Q: What chemical problem does this site pose for an antibody?

A: The target, a phosphopantetheine-binding protein from Pseudomonadota, presents a greasy helical surface bordered by charges of both signs. A binder has to cover the nonpolar side chains while giving nearby charges suitable partners. The structures and changes in binding described here all come from computation, with nothing measured.

Q: The target sequence is: MNTELAQILGDILSVDRPLDGSESLSILGLDSLSVIRLVVKIEEDLHIRFPEEALQASTFLTVDSLSAVVSDLVKDAGI

The starting antibody Fv is: VH: QVQLVQSGAEVKKPGASVKVSCKASGYNFTDYAMNWVRQAPGQGLEWMGLIDPRLGIINYAQKLQGRVTMTTDTSTSTAYMELRSLRSDDTAVYYCARTDESLSFDYWGQGTLVTVSS VL: DIQMTQSPSSLSASVGDRVTITCKASQNIRNYLGWYQQKPGKAPKRLIYSASSLQSGVPSRFSGSGSGTEFTLTISNLQPEDFATYYCQQGLRSPITFGQGTKLEIK

Co-folded model of the target and the binder:
């Protein structure tokens, strides 16, 4: 998992431990307000843009699902 | 320069509906959620809800659930708030307000006075 | 719902004074706190976001501090244009909530 993404997730979700990839983001505390903050923070800090098709509910199910989408976007942006 | 320009004042009778518009300019409209906040005369601020057009998120204050609808028209960069079944205690100035990642409101519209009286 | 309680409800001060306004959250809101100034007949204006970050264009005599449940807005070197009502606001949990406001009157 991208180191910056791990820091963003820890900050947004108030978790100060390593996150396991299978953990549910909603059980970790992600809700409609925090997902807004999370998306904006990822885009600003990682210098990427979520395309519309990546903003599906399945993207935000687990740490792994989000990490995989973000990893692909970082790679595509050449960062 | 970011601007949020709202529709003009409205006078309504109890039981009617009102739809307030908020036209945004100076930024990419879909990049930010739009909030609606109201203020009754001489009172504090009350959040009504938000809509994020890019994320497809709508979150209403529970006390208004069932009476409020928030929509956007991205082709005109305009947000709308409709409040139905109006009561006299819905008399207020209604603001649209843009939120950034801090979930606080960096830009506000000028406000729309809605008066509900028999 | 997270309740935001401001103190004092009103205060009077002189030009040049330093004043503080406190805001208490009923639950830990970390740093998800904004401060606003509102003048009669005008929309609120954001002064501080994320508890302590100064909004661009706001004079540096305004500052915010605190985290968790207790927060402070400080206005140093009060100016005549600073008379207004001030609100705190939490952005951690729905519904987004505001303090009841603090009216600052300049003597």
């Amino acid at each position: 998992m991208n180191t910056e993404l791990a820091q963003i997730l820890g900050d947004i979700l108030s978790v100060d431990r390593p996150l396991d990839g299978s953990e549910s983001l909603s059980i970790l505390g992600l809700d409609s307000l925090s997902v807004i903050r999370l998306v904006v923070k990822i885009e600003e800090d990682l210098h990427i843009r979520f395309p519309e098709e990546a903003l599906q509910a399945s993207t935000f199910l687990t740490v792994d699902s989000l990490s995989a989408v973000v990893s692909d976007l970082v790679k595509d942006a050449g960062i | 320069q970011v601007q949020l320009v709202q529709s003009g004042a409205e006078v309504k009778k109890p039981g009617a509906s009102v739809k307030v518009s908020c036209k945004a300019s100076g930024y990419n409209f879909t990049d930010y959620a739009m909030n609606w906040v109201r203020q009754a005369p001489g009172q504090g601020l009350e959040w009504m809800g938000l809509i994020d057009p890019r994320l497809g998120i709508i979150n209403y204050a529970q006390k208004l659930q069932g009476r409020v609808t928030m929509t956007t028209d991205t082709s005109t960069s305009t947000a709308y708030m409709e409040l139905r079944s109006l009561r006299s205690d819905d008399t207020a100035v209604y603001y649209c307000a843009r939120t950034d990642e801090s979930l606080s409101f960096d830009y506000w519209g000028q406000g729309t006075l809605v008066t509900v009286s028999s | 719902d997270i309740q935001m309680t401001q103190s004092p409800s009103s205060l009077s001060a002189s030009v040049g004074d330093r004043v503080t306004i406190t805001c208490k959250a009923s639950q830990n809101i970390r740093n998800y706190l904004g401060w606003y100034q509102q003048k009669p007949g005008k929309a609120p204006k954001r002064l501080i976001y994320s508890a302590s970050s100064l909004q661009s264009g706001v004079p540096s005599r305004f500052s915010g501090s605190g985290s968790g449940t207790e927060f402070t807005l400080t206005i140093s070197n009060l100016q005549p244009e600073d008379f207004a009502t001030y609100y705190c606001q939490q952005g951690l949990r729905s519904p987004i909530t505001f303090g009841q406001g603090t009216k600052l009157e300049i003597k």

Numbering runs sequentially along each chain, and antibody residues are marked heavy-chain or light-chain. What happens with heavy-chain I to L at position 57, which rests against target S32 and V35?

A: That is predicted to be harmful. Leucine keeps V35 but loses S32, although light-chain I96 picks up target L33. The side chains are equal in size, so branching probably matters here.

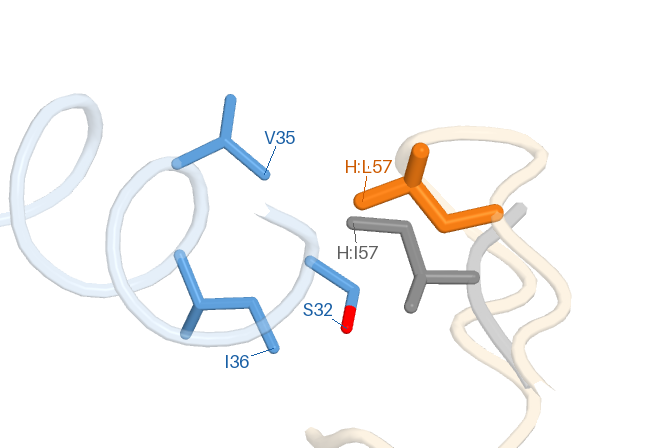
Heavy-chain I to L at position 57 is shown near target S32, V35 and I36, with the old side chain gray, the new one orange and target residues blue. Here and below, any dashes link polar atoms that lie close in one sampled model; the text follows the consensus of the predictions, so the two can differ.

Q: The next mutant combines heavy-chain A to D at position 33 and R to F at position 54 with light-chain G to A at position 91. The alanine and glycine graze target I36 and L33, respectively. The arginine forms a salt bridge with target E43, hydrogen-bonds to the F50 backbone, and lies against L55 and the like-charged R49.

A: The combination is predicted to be very harmful, and no reliable binding arrangement emerges. Losing the salt bridge or putting an acid beside I36 could be responsible, but the changes cannot be separated.

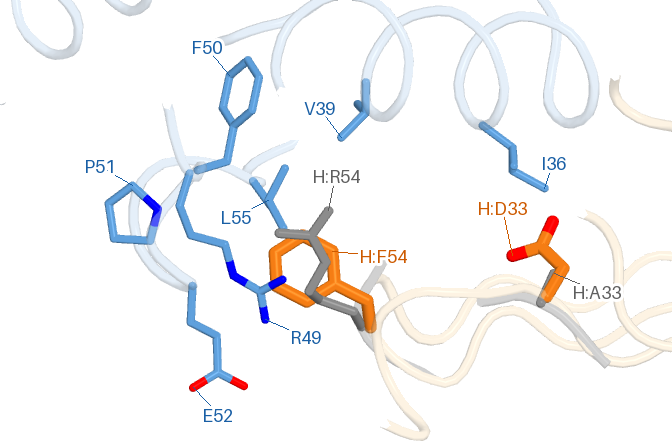
Heavy-chain R to F at position 54 and A to D at position 33 are overlaid on the earlier pose near target I36, R49 and L55.

Q: What about heavy-chain T to I at position 30, D to F at position 52 and I to F at position 57? The first two brush target R49 and I36, respectively, while the third contacts S32 and V35.

A: Together they are predicted to be severely harmful, leaving the antibody's placement uncertain. The added bulk may crowd the site, though no single change can be blamed.

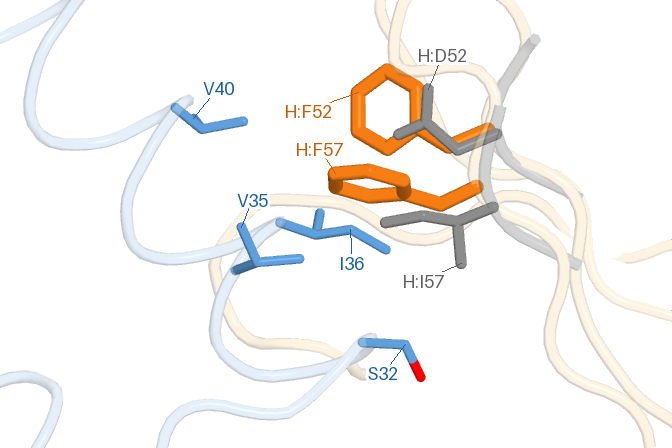
Heavy-chain I to F at position 57 and D to F at position 52 appear with target S32, V35, I36 and V40.

Q: Suppose heavy-chain R to L at position 54 comes with I to Y at position 57, replacing the partners of target E43 and of S32 and V35.

A: This too is predicted to be very harmful, with no dependable model of the complex. Leucine cannot pair with an acid, and tyrosine may be too large for its place.

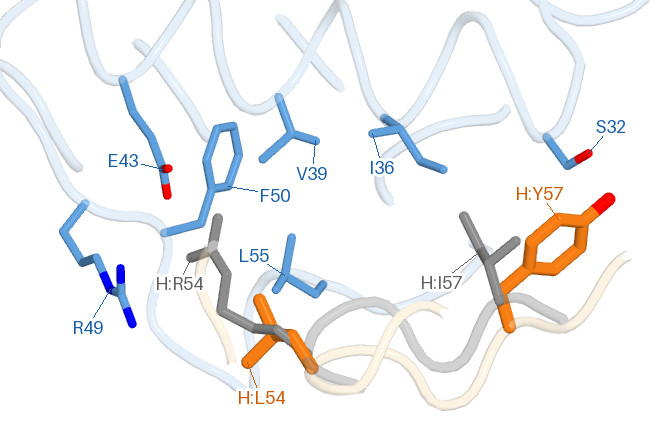
Heavy-chain I to Y at position 57 and R to L at position 54 are overlaid on the earlier pose near target S32, I36 and E43.

Q: Another mutant has heavy-chain N to S at position 59, E to D at position 101 and L to K at position 103. The old residues, in order, hydrogen-bond to target S32, touch V40 near the like-charged E44, and cover L33.

A: The set is predicted to be strongly harmful, and its contacts cannot be read reliably. Two side chains get shorter and a nonpolar one becomes charged, and any of these could contribute.

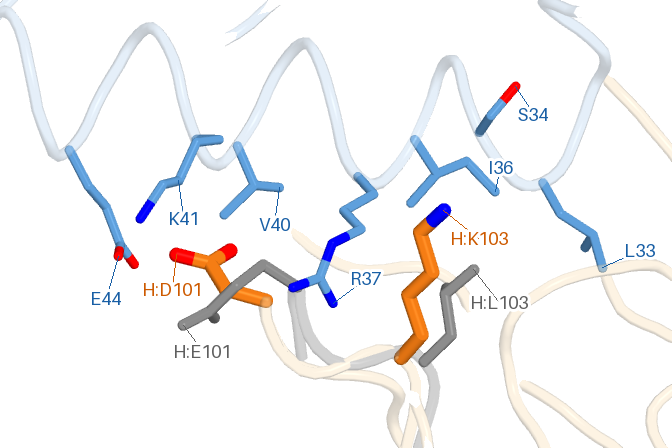
Heavy-chain L to K at position 103 and E to D at position 101 are overlaid on the earlier pose near target L33, V40 and E44.

Q: And heavy-chain F to L at position 29 with R to K at position 54? The phenylalanine has no steady target contact, while the arginine pairs with target E43.

A: The pair is predicted to be very harmful, yielding no trustworthy pose. Lysine keeps the charge, so the lost phenylalanine may matter, perhaps as a support for its loop. The contacts do not settle it.

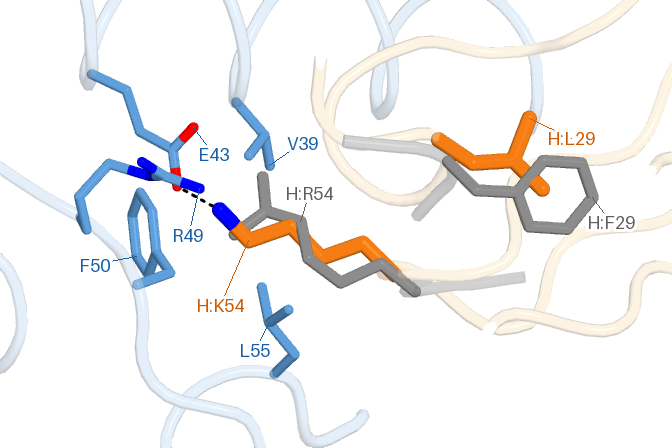
Heavy-chain R to K at position 54 and F to L at position 29 are shown with target E43, R49 and L55.

Q: Consider light-chain R to E at position 30 and Y to F at position 32. The arginine forms a salt bridge with target D11 and hydrogen-bonds to its backbone and to S14. The tyrosine leans on target R37.

A: These changes are predicted to be harmful. Phenylalanine still meets R37, but glutamate retains only the S14 hydrogen bond. Placing an acid near D11 probably outweighs small gains at target S32 and L33.

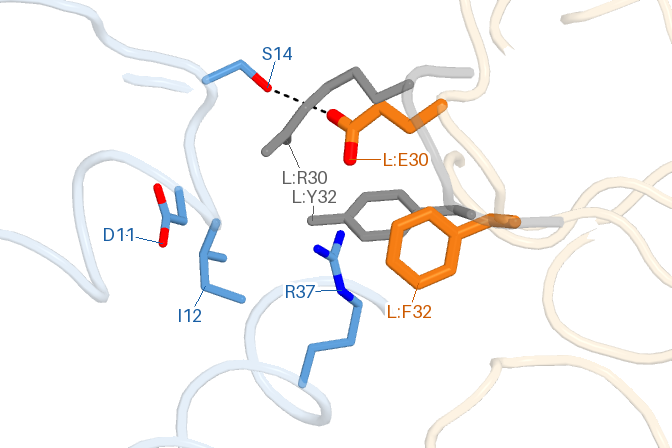
Light-chain R to E at position 30 and Y to F at position 32 appear beside target D11, S14 and R37.

Q: What does heavy-chain L to K at position 103, over target L33, do alone?

A: Even alone it is predicted to be very harmful, and the antibody finds no convincing placement. Burying a charge against leucine is probably costly, which could also account for the earlier mutant containing this change.

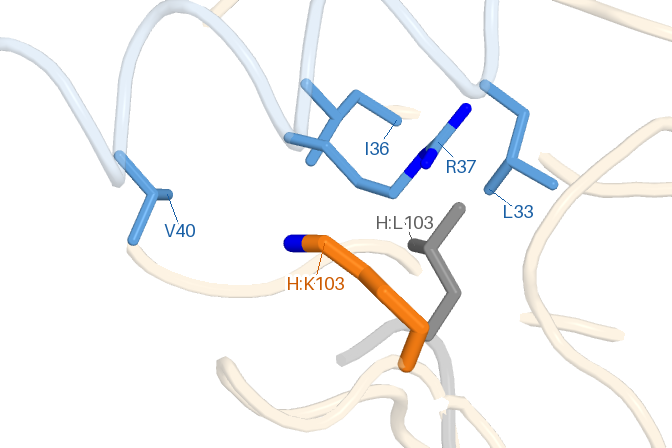
Heavy-chain L to K at position 103 is drawn with target L33, I36, R37 and V40.

Q: The starting sequence is still the best design so far. What about light-chain G to A at position 91 with R to S at position 93? The glycine skims target L33, and the arginine forms a salt bridge with target D31.

A: This mutant is predicted to be helpful, and both changes are carried forward. The alanine's backbone hydrogen-bonds to target R37, while serine gives up the salt bridge and only brushes L33. Alanine may steady the loop, but neither change earns the credit alone.

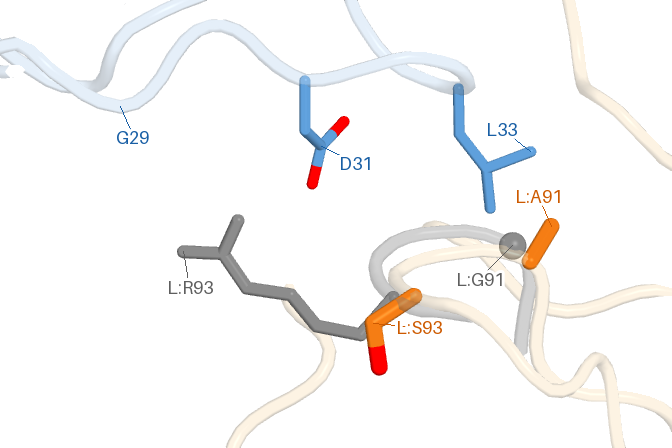
Light-chain G to A at position 91 and R to S at position 93 are shown near target G29, D31 and L33.

Q: From that design, what does heavy-chain R to G at position 54 do? The arginine still meets target E43, R49 and L55.

A: It is predicted to be severely harmful, with no well-defined complex. Glycine removes both the salt bridge and the packing, and may also loosen the loop.

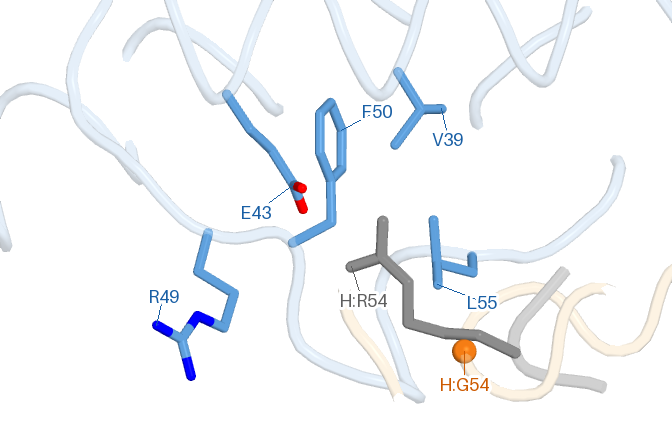
Heavy-chain R to G at position 54 is drawn with target E43, R49 and L55.

Q: How about light-chain A to L at position 91, whose backbone bonds to target R37?

A: The larger residue is predicted to be harmful. The backbone bond survives, but heavy-chain L50 loses target I36. Leucine may push neighboring antibody residues out of place.

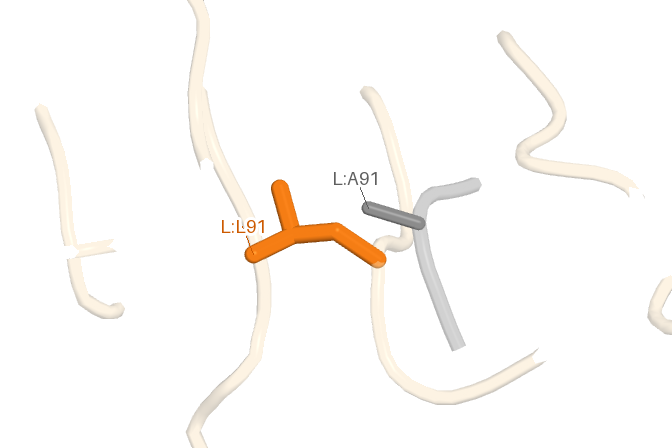
Light-chain A to L at position 91 is shown, with no target residue close enough to draw.

Q: Take heavy-chain D to E at position 31, A to V at position 33 and R to I at position 54. The old residues, in order, pair with target R49, graze I36 and pair with E43.

A: The trio is predicted to be very harmful, and the pose becomes unreliable. Losing the positive charge at position 54 is again a plausible cause, though the other changes may contribute.

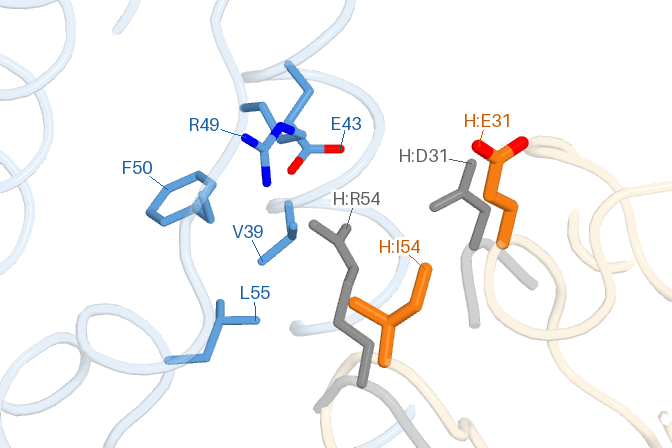
Heavy-chain R to I at position 54 and D to E at position 31 appear near target E43, R49 and L55.

Q: What of heavy-chain L to H at position 50, which now touches target L33 and I36?

A: Histidine is predicted to be strongly harmful there, leaving no credible binding arrangement. A rigid polar ring probably suits these two greasy neighbors poorly.

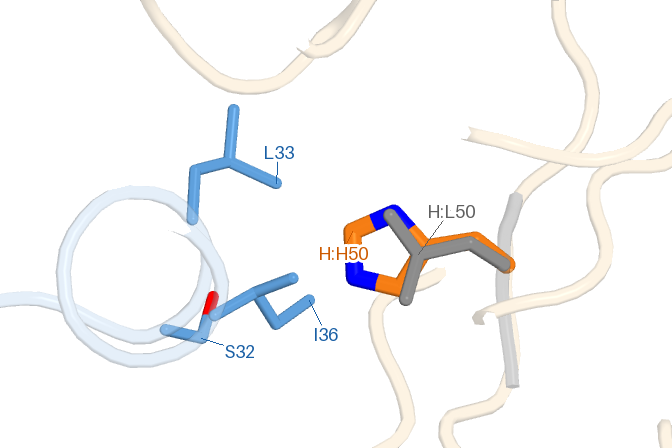
Heavy-chain L to H at position 50 is overlaid on the earlier pose beside target S32, L33 and I36.

Q: And heavy-chain T to S at position 99, which makes no steady contact with the target?

A: That change is predicted to be helpful and joins the best design so far. Serine makes no steady contact either, but the backbone of light-chain L92 gains a hydrogen bond to target R37. The effect seems indirect, perhaps a settling of adjacent loops.

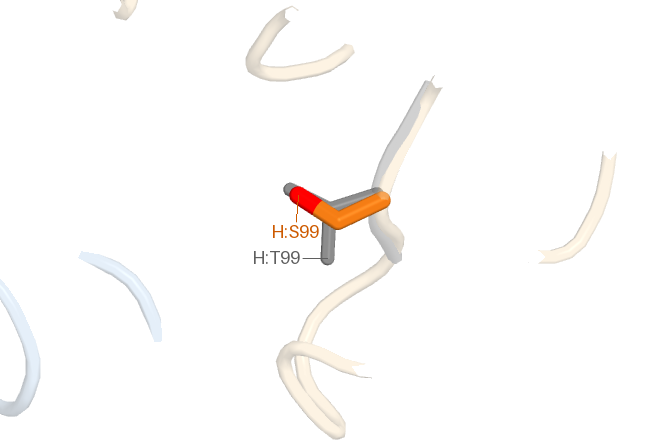
Heavy-chain T to S at position 99 is shown, with no target residue within drawing range.

Q: Now combine heavy-chain I to L at position 57 with light-chain R to H at position 30 and L to W at position 92. The isoleucine contacts target S32, V35 and I36, the arginine engages D11 and S14, and the leucine's backbone bonds to R37.

A: This mutant is predicted to be very harmful. Tryptophan keeps the backbone bond and adds packing against target I12 and R37. However, histidine loses D11 and only grazes S14, while the new leucine retains just V35. Those losses probably dominate, echoing earlier results at both positions.

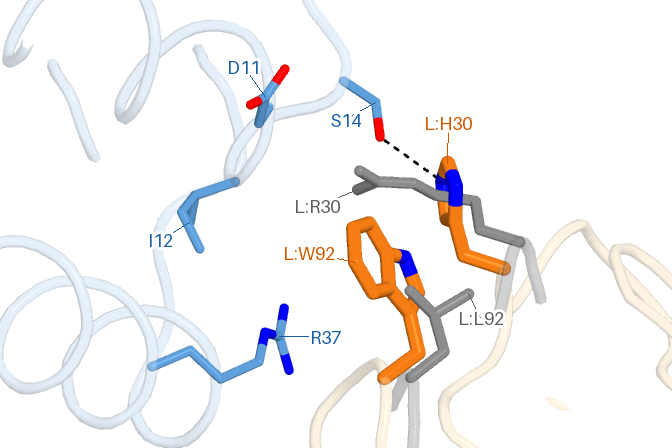
Light-chain L to W at position 92 and R to H at position 30 are drawn with target D11, I12, S14 and R37.

Q: What about heavy-chain D to F at position 52, R to K at position 54 and D to K at position 106? The first only skims target I36, the second meets E43, R49 and L55, and the third has no steady contact.

A: Together they are predicted to be helpful, and all are kept. Phenylalanine covers target I36, V39 and V40, the lysine at 54 preserves the E43 salt bridge, and the one at 106 still lacks a steady contact. Heavy-chain Y32 gains target V40 and E44. Meanwhile, heavy-chain L55 and I57 shed some contacts, and heavy-chain D31 nears the like-charged target E43.

Covering the greasy helix is a likely benefit, but no change is isolated. The changes at 52 and 54 each appeared earlier in mutants that fared badly, so their company evidently matters.

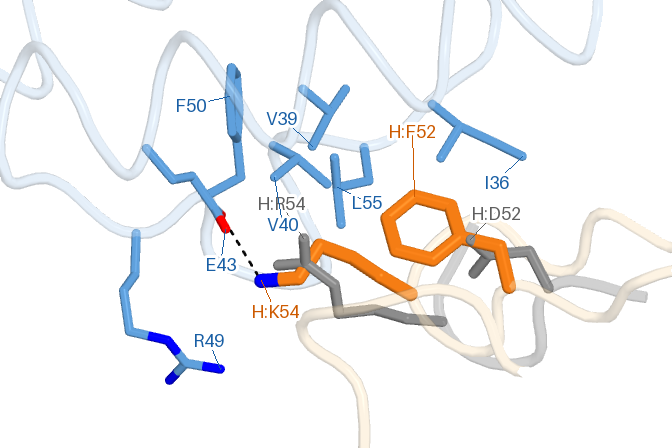
Heavy-chain R to K at position 54 and D to F at position 52 appear with target I36, V39, V40 and E43.

Q: Which design is best overall?

A: That last mutant, which has a confidently modelled interface and is predicted to bind far better than the start. It carries heavy-chain F52, K54, S99 and K106, plus light-chain A91 and S93.

Its sequence is: VH: QVQLVQSGAEVKKPGASVKVSCKASGYNFTDYAMNWVRQAPGQGLEWMGLIFPKLGIINYAQKLQGRVTMTTDTSTSTAYMELRSLRSDDTAVYYCARSDESLSFKYWGQGTLVTVSS VL: DIQMTQSPSSLSASVGDRVTITCKASQNIRNYLGWYQQKPGKAPKRLIYSASSLQSGVPSRFSGSGSGTEFTLTISNLQPEDFATYYCQQALSSPITFGQGTKLEIK

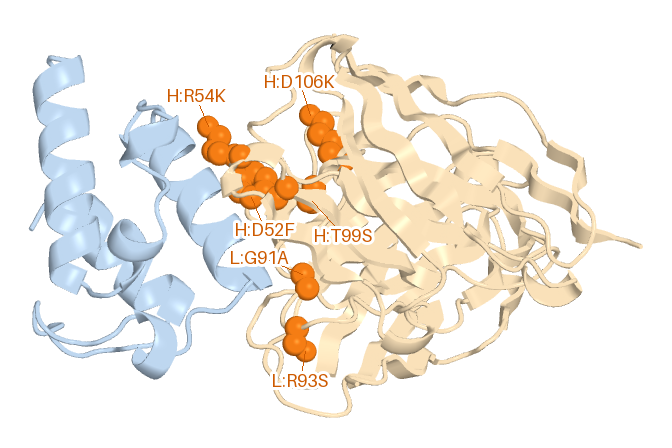
The whole final complex shows the target in pale blue, the binder in pale orange and side chains that differ from the start as orange spheres.

Q: What does this target want from a binder?

A: The predictions favor nonpolar cover for target L33, I36, V39 and V40, supplied by heavy-chain L50, F52, I57 and L103. Around that core, they favor a long positive side chain at heavy-chain 54 for target E43 and arginine at light-chain 30 for target D11. Heavy-chain D31 pairs with target R49, while target R37 takes backbone hydrogen bonds from both chains. Small residues suit light-chain 91 and heavy-chain 99.

The predictions argue against polar or charged replacements at heavy-chain 50 and 103, leucine at heavy-chain 57 or light-chain 91, and giving up the positive partners of target E43 and D11.